# Substitutions in an antibody Fv against ribosomal protein bL28

The target was large ribosomal subunit protein bL28 from Phenylobacterium zucineum: MSRRCEITGVGPMVGHNVSHSNIKTKRRFMPNLTKVTVLSDALGQNVTLRVTNAALRTVDAKGGLDAVLLKARDEVLSPRALKIKRQIKAKLAEQPAA

The starting binder was an antibody Fv: VH: QVQLVQSGAEVKKPGASVKVSCKASGYTFTDYGISWVRQAPGQGLEWMGWIFSEYDLTSYNQKLQGRVTMTTDTSTSTAYMELRSLRSDDTAVYYCARLTLGNGMTMDYWGQGTLVTVSS VL: DIVMTQSPDSLAVSLGERATINCKSSQSLTKKNSGNNYVTWYQQKPGQPPKLLIYWTSKRASGVPDRFSGSGSGTDFTLTISSLQAEDVAVYYCQSRYGGVHTFGQGTKLEIK

Predicted structure:
Amino acid sequence: MSRRCEITGVGPMVGHNVSHSNIKTKRRFMPNLTKVTVLSDALGQNVTLRVTNAALRTVDAKGGLDAVLLKARDEVLSPRALKIKRQIKAKLAEQPAA
Amino acid sequence: QVQLVQSGAEVKKPGASVKVSCKASGYTFTDYGISWVRQAPGQGLEWMGWIFSEYDLTSYNQKLQGRVTMTTDTSTSTAYMELRSLRSDDTAVYYCARLTLGNGMTMDYWGQGTLVTVSS
Amino acid sequence: DIVMTQSPDSLAVSLGERATINCKSSQSLTKKNSGNNYVTWYQQKPGQPPKLLIYWTSKRASGVPDRFSGSGSGTDFTLTISSLQAEDVAVYYCQSRYGGVHTFGQGTKLEIK
């Protein structure tokens, strides 16, 4: 299971710690991911995704989940988030019976 | 300060077309859609359609029988609504509104309206 | 097609009193597991464009006074003004969405009694 934000693709990062002797040691920087339930207005349904708090703030700033998913590149979305994006597009193209 | 400024009033004859413009400012134009709503004199609101050009998404009211086309020009942050084959019952004030994808797809800021009068 | 029917068509309410406007959809706006029904309310004062009032059935838009509240689920929705003010004279519209299609109610004219 990847430890990546399902919306932004942010995942583990590698950096260095410098010891007293100037020896570099490799360190992983893990994103803080929270399992959250977020509403999709187009779908009229709640969806559950693992995201960073920064991604949640972006959702608020852009007027909701749908706008963020539609604008996101497919390559950065998790398989689940990409499926939701495609469902949103299909729902918005739907016409109710006359 | 979000603003939507529409083109001026128009008088048309039946069978003609009208194209109303809506120039947006004060926000990132491509982050939102534009919805068009009309109101005949003394009548309620009638949704005409919306466009999210960034995502190649449009939706039109089927009651307009394919007479309406909505477009945008992102370089000028301007939306357009063209209504063809005008009839006298198309006389109305035409509004553009900024359309969110979130918040239940709401029309949160509205233009001033454009009166289109169709008469012989 | 979804039809949104408002009641009453018009009402007169005394200043400071409670005004209630109902909106009914021809089909349920709720899906299992969503927990949310979405009706949007707009206010249109004479000679002005409409103004967003309530979204997500019950959430006030920015700058909307606390006296405005929305509620409802399924097919039945309500806009309430807890203490009517003179500036609240307007026509109120509910609006729903199904797929890509938006539908307005016919409007409710609110006057001071």

Numbering is sequential along each chain. Binder residues are labelled heavy or light, and unlabelled residues belong to the target.

The site included L39 and the D41–A42 loop, the stretch from K62 to the helical A67, L70 and K71, and L92 with the tail beyond it. All structures and binding outcomes were computational predictions, and none was measured.

## Heavy G104→E + light R97→K

Heavy G104 made a backbone hydrogen bond to D41, while light R97 bonded to the backbone of D41 and A42. Once both were replaced, the predicted interaction was severely undermined. No reliable pose emerged; glutamate beside the acidic D41 and the loss of arginine's branched hydrogen-bonding group were both plausible causes.

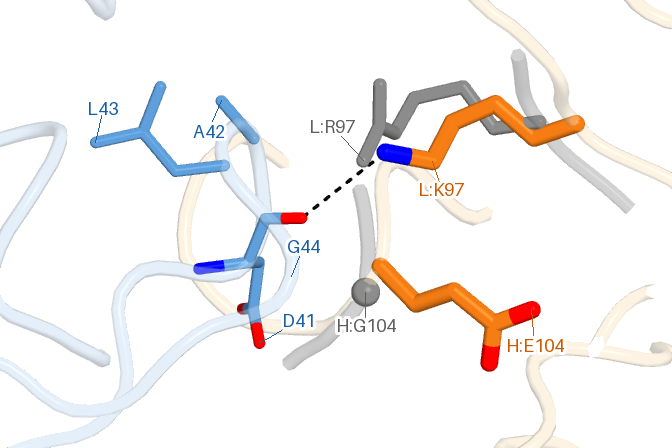
Light R97→K + heavy G104→E near D41, A42, L43 and G44, with old side chains gray, new ones orange and target residues blue. Here and below, any dashes link polar atoms that lie close in one sampled model; the description keeps to bonds found in a majority of the models.

## Heavy N103→L + light Y98→F

Heavy N103 made a backbone hydrogen bond to D41, and light Y98 rested on P96. The model suggested that this pair left affinity higher than before, and it became the running best. Both new residues kept those contacts, which therefore did not explain the gain.

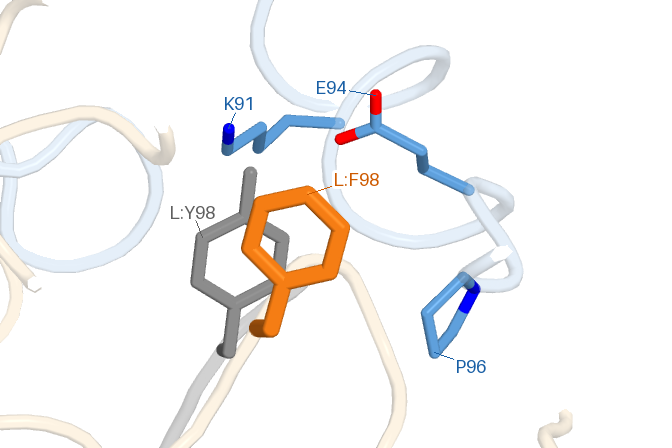
Light Y98→F beside K91, E94 and P96.

## Heavy Y55→R + light G100→F

Heavy Y55 lay against L70 and K71, and light G100 bonded backbone to backbone with E94. Given these substitutions, the model expected greatly diminished binding. It could not place the binder confidently. Arginine may have repelled K71, or phenylalanine crowded the target's tail.

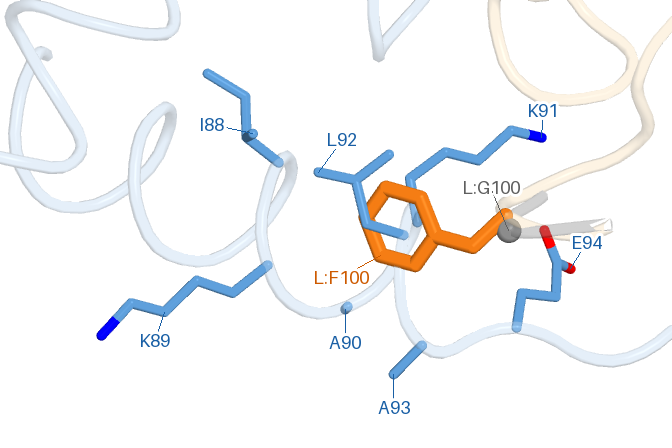
Light G100→F laid onto the earlier pose, beside target residues I88 through E94.

## Heavy S59→G + heavy L101→F

Heavy S59 hydrogen-bonded to Q95, and heavy L101 touched A67 and L70. With both substitutions introduced, predicted binding held steady, and the running best stayed. The phenylalanine added D66, and other heavy-chain contacts formed, but bonds to Q95 and E94 disappeared. Gains and losses may have cancelled.

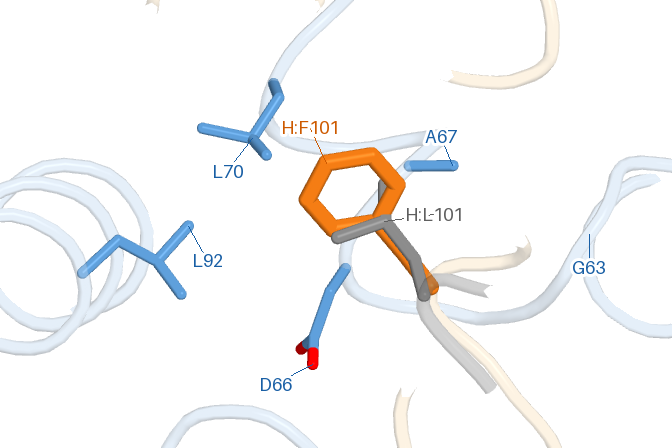
Heavy L101→F among G63, D66, A67, L70 and L92.

## Heavy G102→E + heavy G104→S

Heavy G102 grazed D41 and G63, while heavy G104 held its backbone bond to D41. For predicted binding, this pair was highly detrimental. No dependable pose resulted, perhaps because an acid again approached D41 or because CDR-H3 needed glycine at heavy 104.

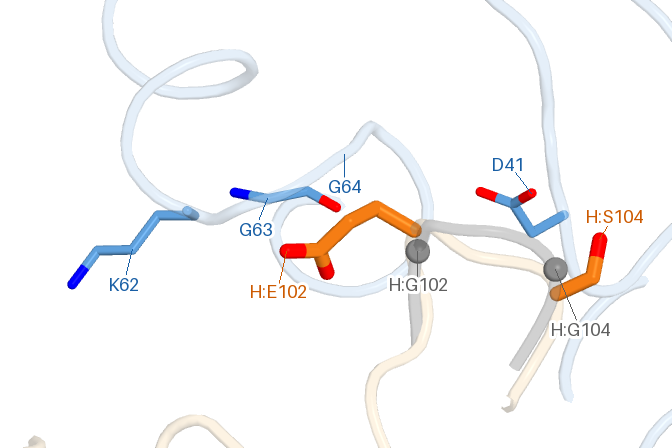
Heavy G102→E + heavy G104→S laid onto the earlier pose, near D41, K62, G63 and G64.

## Heavy Y55→V + heavy G102→F + light Y38→R + light F98→Y

Heavy Y55 contacted L70 and K71, and light F98 contacted P96. Heavy G102 only brushed D41 and G63, as light Y38 did L39. Once all four were changed, the modelled interaction was weakened. Three new side chains packed against the target, but light R38 found no steady partner. Losing the E94 backbone bond and heavy L101's contact with L70 may have outweighed that packing.

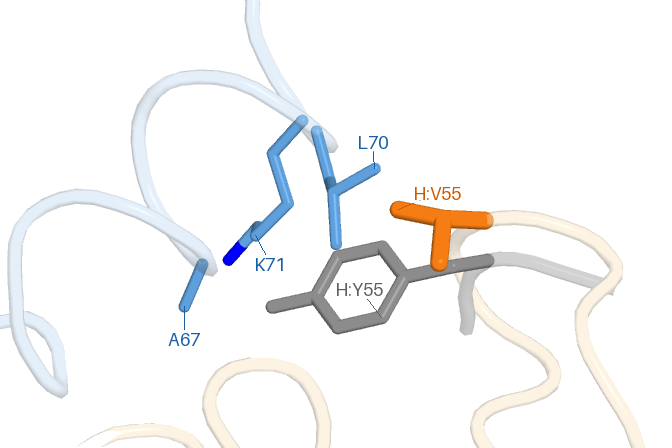
Heavy Y55→V beside A67, L70 and K71.

## Heavy L101→F + light W56→R

Heavy L101 touched A67 and L70; light W56 lay against L39 and hydrogen-bonded to D41. The model put affinity higher after these substitutions, making this the running best. Heavy F101 spanned D66, A67, L70 and L92, while light R56 kept L39 and formed a salt bridge with D41. Since the earlier phenylalanine variant was neutral, the charge pairing probably helped, although neither substitution was tested alone.

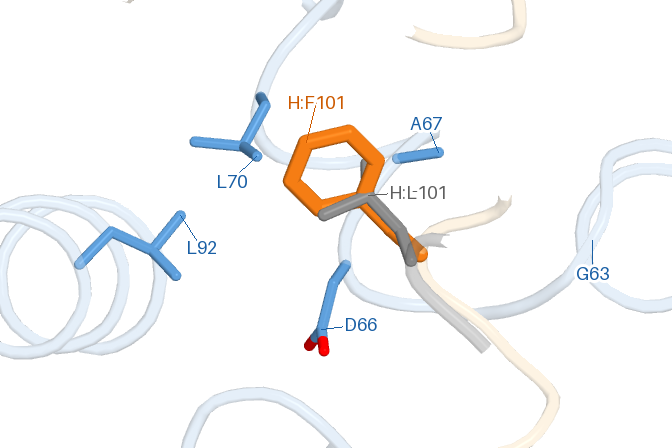
Heavy L101→F with G63, D66, A67, L70 and L92.

## Heavy E54→D + heavy G102→Q + light K32→R + light H102→F

Of these four, only heavy G102 had a steady target contact, a backbone bond with G63. Given the substitutions, the model expected improved binding, and all were carried forward. Heavy Q102 settled against G63 and G64, while the others still lacked steady contacts. Glutamine may have added surface without placing charge near D41, but its contribution was not isolated.

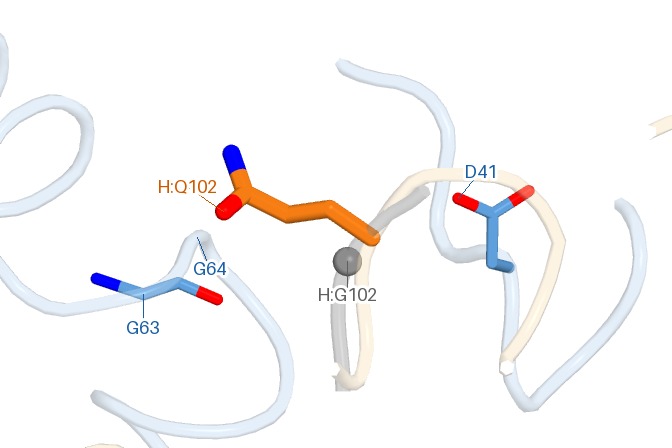
Heavy G102→Q near D41, G63 and G64.

## Heavy Y32→V + heavy F52→R + heavy F101→D + light G35→R

Heavy Y32 touched G63, heavy F52 and heavy F101 covered the helix around L70, and light G35 skimmed A42–G44 and K91. Introducing these substitutions gave far looser predicted binding. The pose became uncertain, plausibly because three aromatic rings were gone and charges faced a largely nonpolar patch.

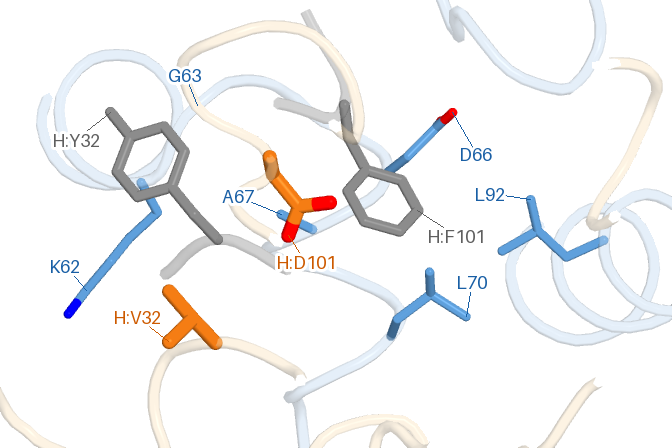
Heavy F101→D + heavy Y32→V near K62, G63, D66, A67, L70 and L92.

## Light N36→D + light R56→M

Light N36 lightly touched D41, the salt-bridge partner of light R56. As far as predicted binding went, the pair was detrimental. The aspartate made no steady contact, and methionine only grazed L39 and D41. Removing a positive charge and adding a negative one probably suited D41 poorly.

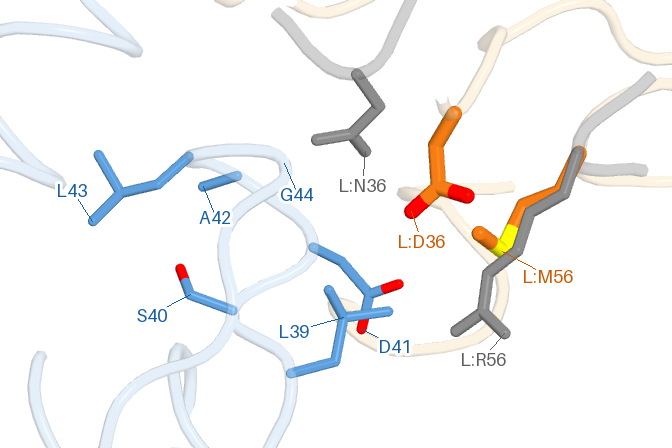
Light R56→M + light N36→D beside target residues L39 through G44.

## Heavy Y55→W + light G99→V

Heavy Y55 leaned on K71, while light G99 scarcely met K91, L92 and E94. Once both were enlarged, the computed interaction was badly undermined. Tryptophan bonded to the L70 backbone and valine contacted K91, E94 and P96, but heavy F52 lost A67 and L70. The added bulk may have displaced more useful packing.

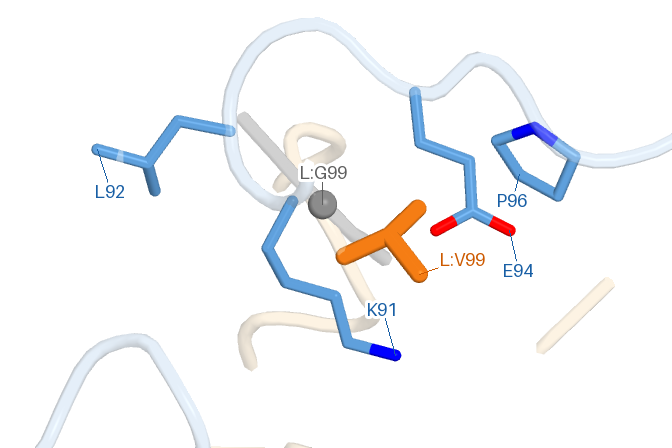
Light G99→V among K91, L92, E94 and P96.

## Light Y38→W + light G100→V

Light Y38 brushed L39 and D41, and light G100 now shared a backbone bond with L92. The model suggested that this pair left affinity far lower. With no trustworthy pose, the cause was uncertain, though branched valine could have obstructed the close backbone approach.

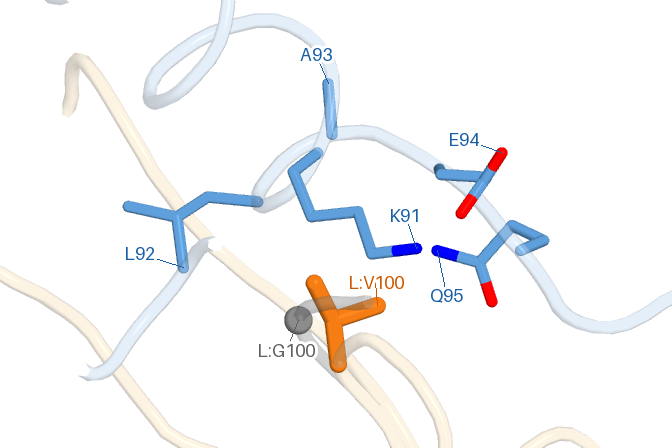
Light G100→V beside target residues K91 through Q95.

## Heavy Y32→F + heavy W50→Y + heavy Y55→A + light V101→P

The original residues contacted G63, L92, K71 and P96, respectively. Given all four substitutions, expected binding was sharply diminished. The model found no convincing arrangement. Smaller side chains may have thinned the packing, or proline may have distorted CDR-L3.

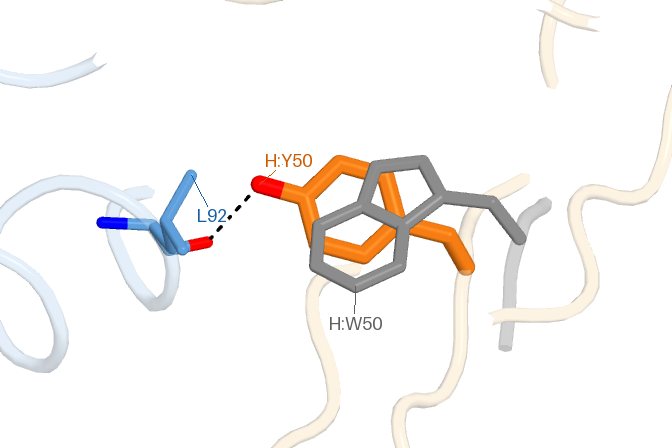
Heavy W50→Y beside L92.

## Heavy Y55→F + heavy F101→L + heavy Q102→G + heavy M105→R

Heavy Y55 touched K71; heavy F101, D66, L70 and L92; heavy Q102, G63 and G64; and heavy M105, A42 and L92. With these replaced, predicted binding became much looser. Each new residue still met the target, but the leucine reached only A67, the arginine only L92, and heavy F52 lost A67 and L70. New salt bridges elsewhere apparently could not offset the poorer nonpolar packing.

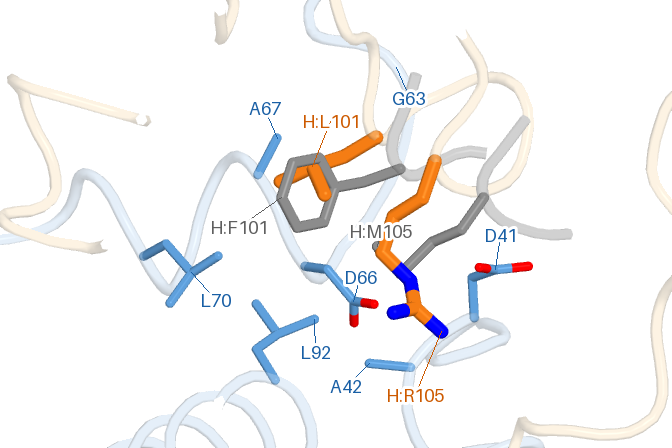
Heavy F101→L + heavy M105→R near D41, A42, A67, L70 and L92.

## Heavy F101→L + light G100→A

Heavy F101 covered D66, L70 and L92, and light G100 bonded to the L92 backbone. For modelled binding, these substitutions were detrimental. Alanine touched L92 and A93 and made a backbone bond with E94. Leucine met D66 and A67, but neither it nor heavy F52 reached L70, a likely cost.

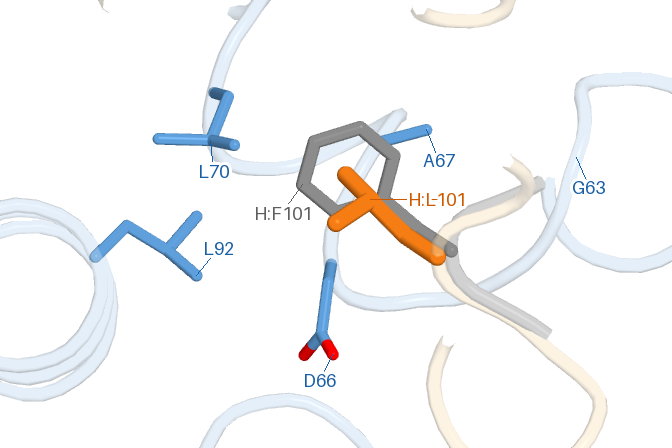
Heavy F101→L among G63, D66, A67, L70 and L92.

## Heavy D31→E + light R56→I

Heavy D31 formed a salt bridge with K71, as light R56 did with D41. Once both were substituted, the predicted interaction was greatly weakened. Glutamate paired with K62 instead, isoleucine hardly reached D41, and light R97 lost its bond to A42. Disrupting both original charge pairs probably contributed.

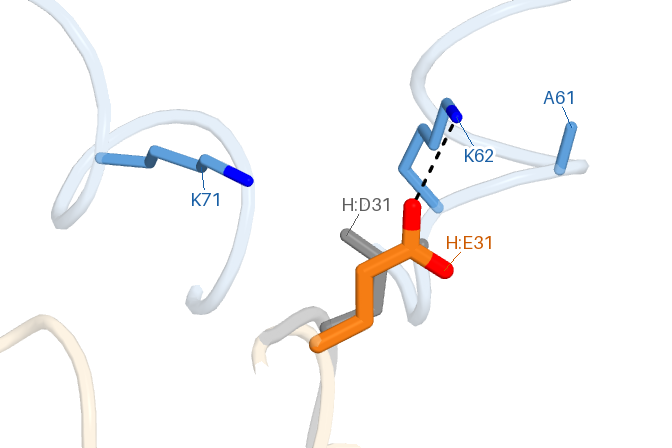
Heavy D31→E near A61, K62 and K71.

## The final design and what the target wants

The overall best carried heavy E54→D + L101→F + G102→Q + N103→L and light K32→R + W56→R + Y98→F + H102→F. It was predicted to bind far better than the start.

Its sequences were: VH: QVQLVQSGAEVKKPGASVKVSCKASGYTFTDYGISWVRQAPGQGLEWMGWIFSDYDLTSYNQKLQGRVTMTTDTSTSTAYMELRSLRSDDTAVYYCARLTFQLGMTMDYWGQGTLVTVSS VL: DIVMTQSPDSLAVSLGERATINCKSSQSLTKRNSGNNYVTWYQQKPGQPPKLLIYRTSKRASGVPDRFSGSGSGTDFTLTISSLQAEDVAVYYCQSRFGGVFTFGQGTKLEIK

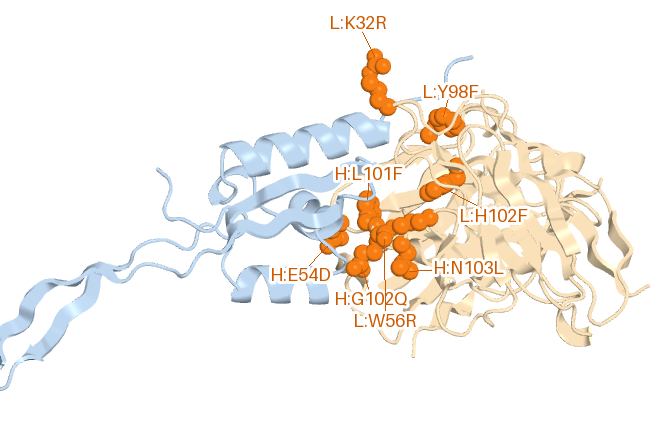
The final complex, with the target pale blue, the binder pale orange and side chains that differ from the start as orange spheres.

Because substitutions always came in groups, preferences at single positions remained inferences. Around D41 and A42, the predictions favored arginine at light 56 and light 97, with backbone hydrogen bonds from heavy L103 and heavy G104. Across A67, L70 and L92, they favored large nonpolar side chains: heavy W50, F52, F101 and M105. Heavy D31 supplied an acid for K71, heavy Y55 a ring against it, and heavy Q102 a neutral surface for G63 and G64. Along the tail, light G100 allowed a close backbone approach, while light F98 and light V101 gave P96 nonpolar partners.

The predictions disfavored variants that put acids near D41, charged the nonpolar patch, replaced heavy Y55, or enlarged the glycines at heavy 104, light 99 and light 100. New contacts did not guarantee better predicted binding, especially when existing packing on L70 was lost.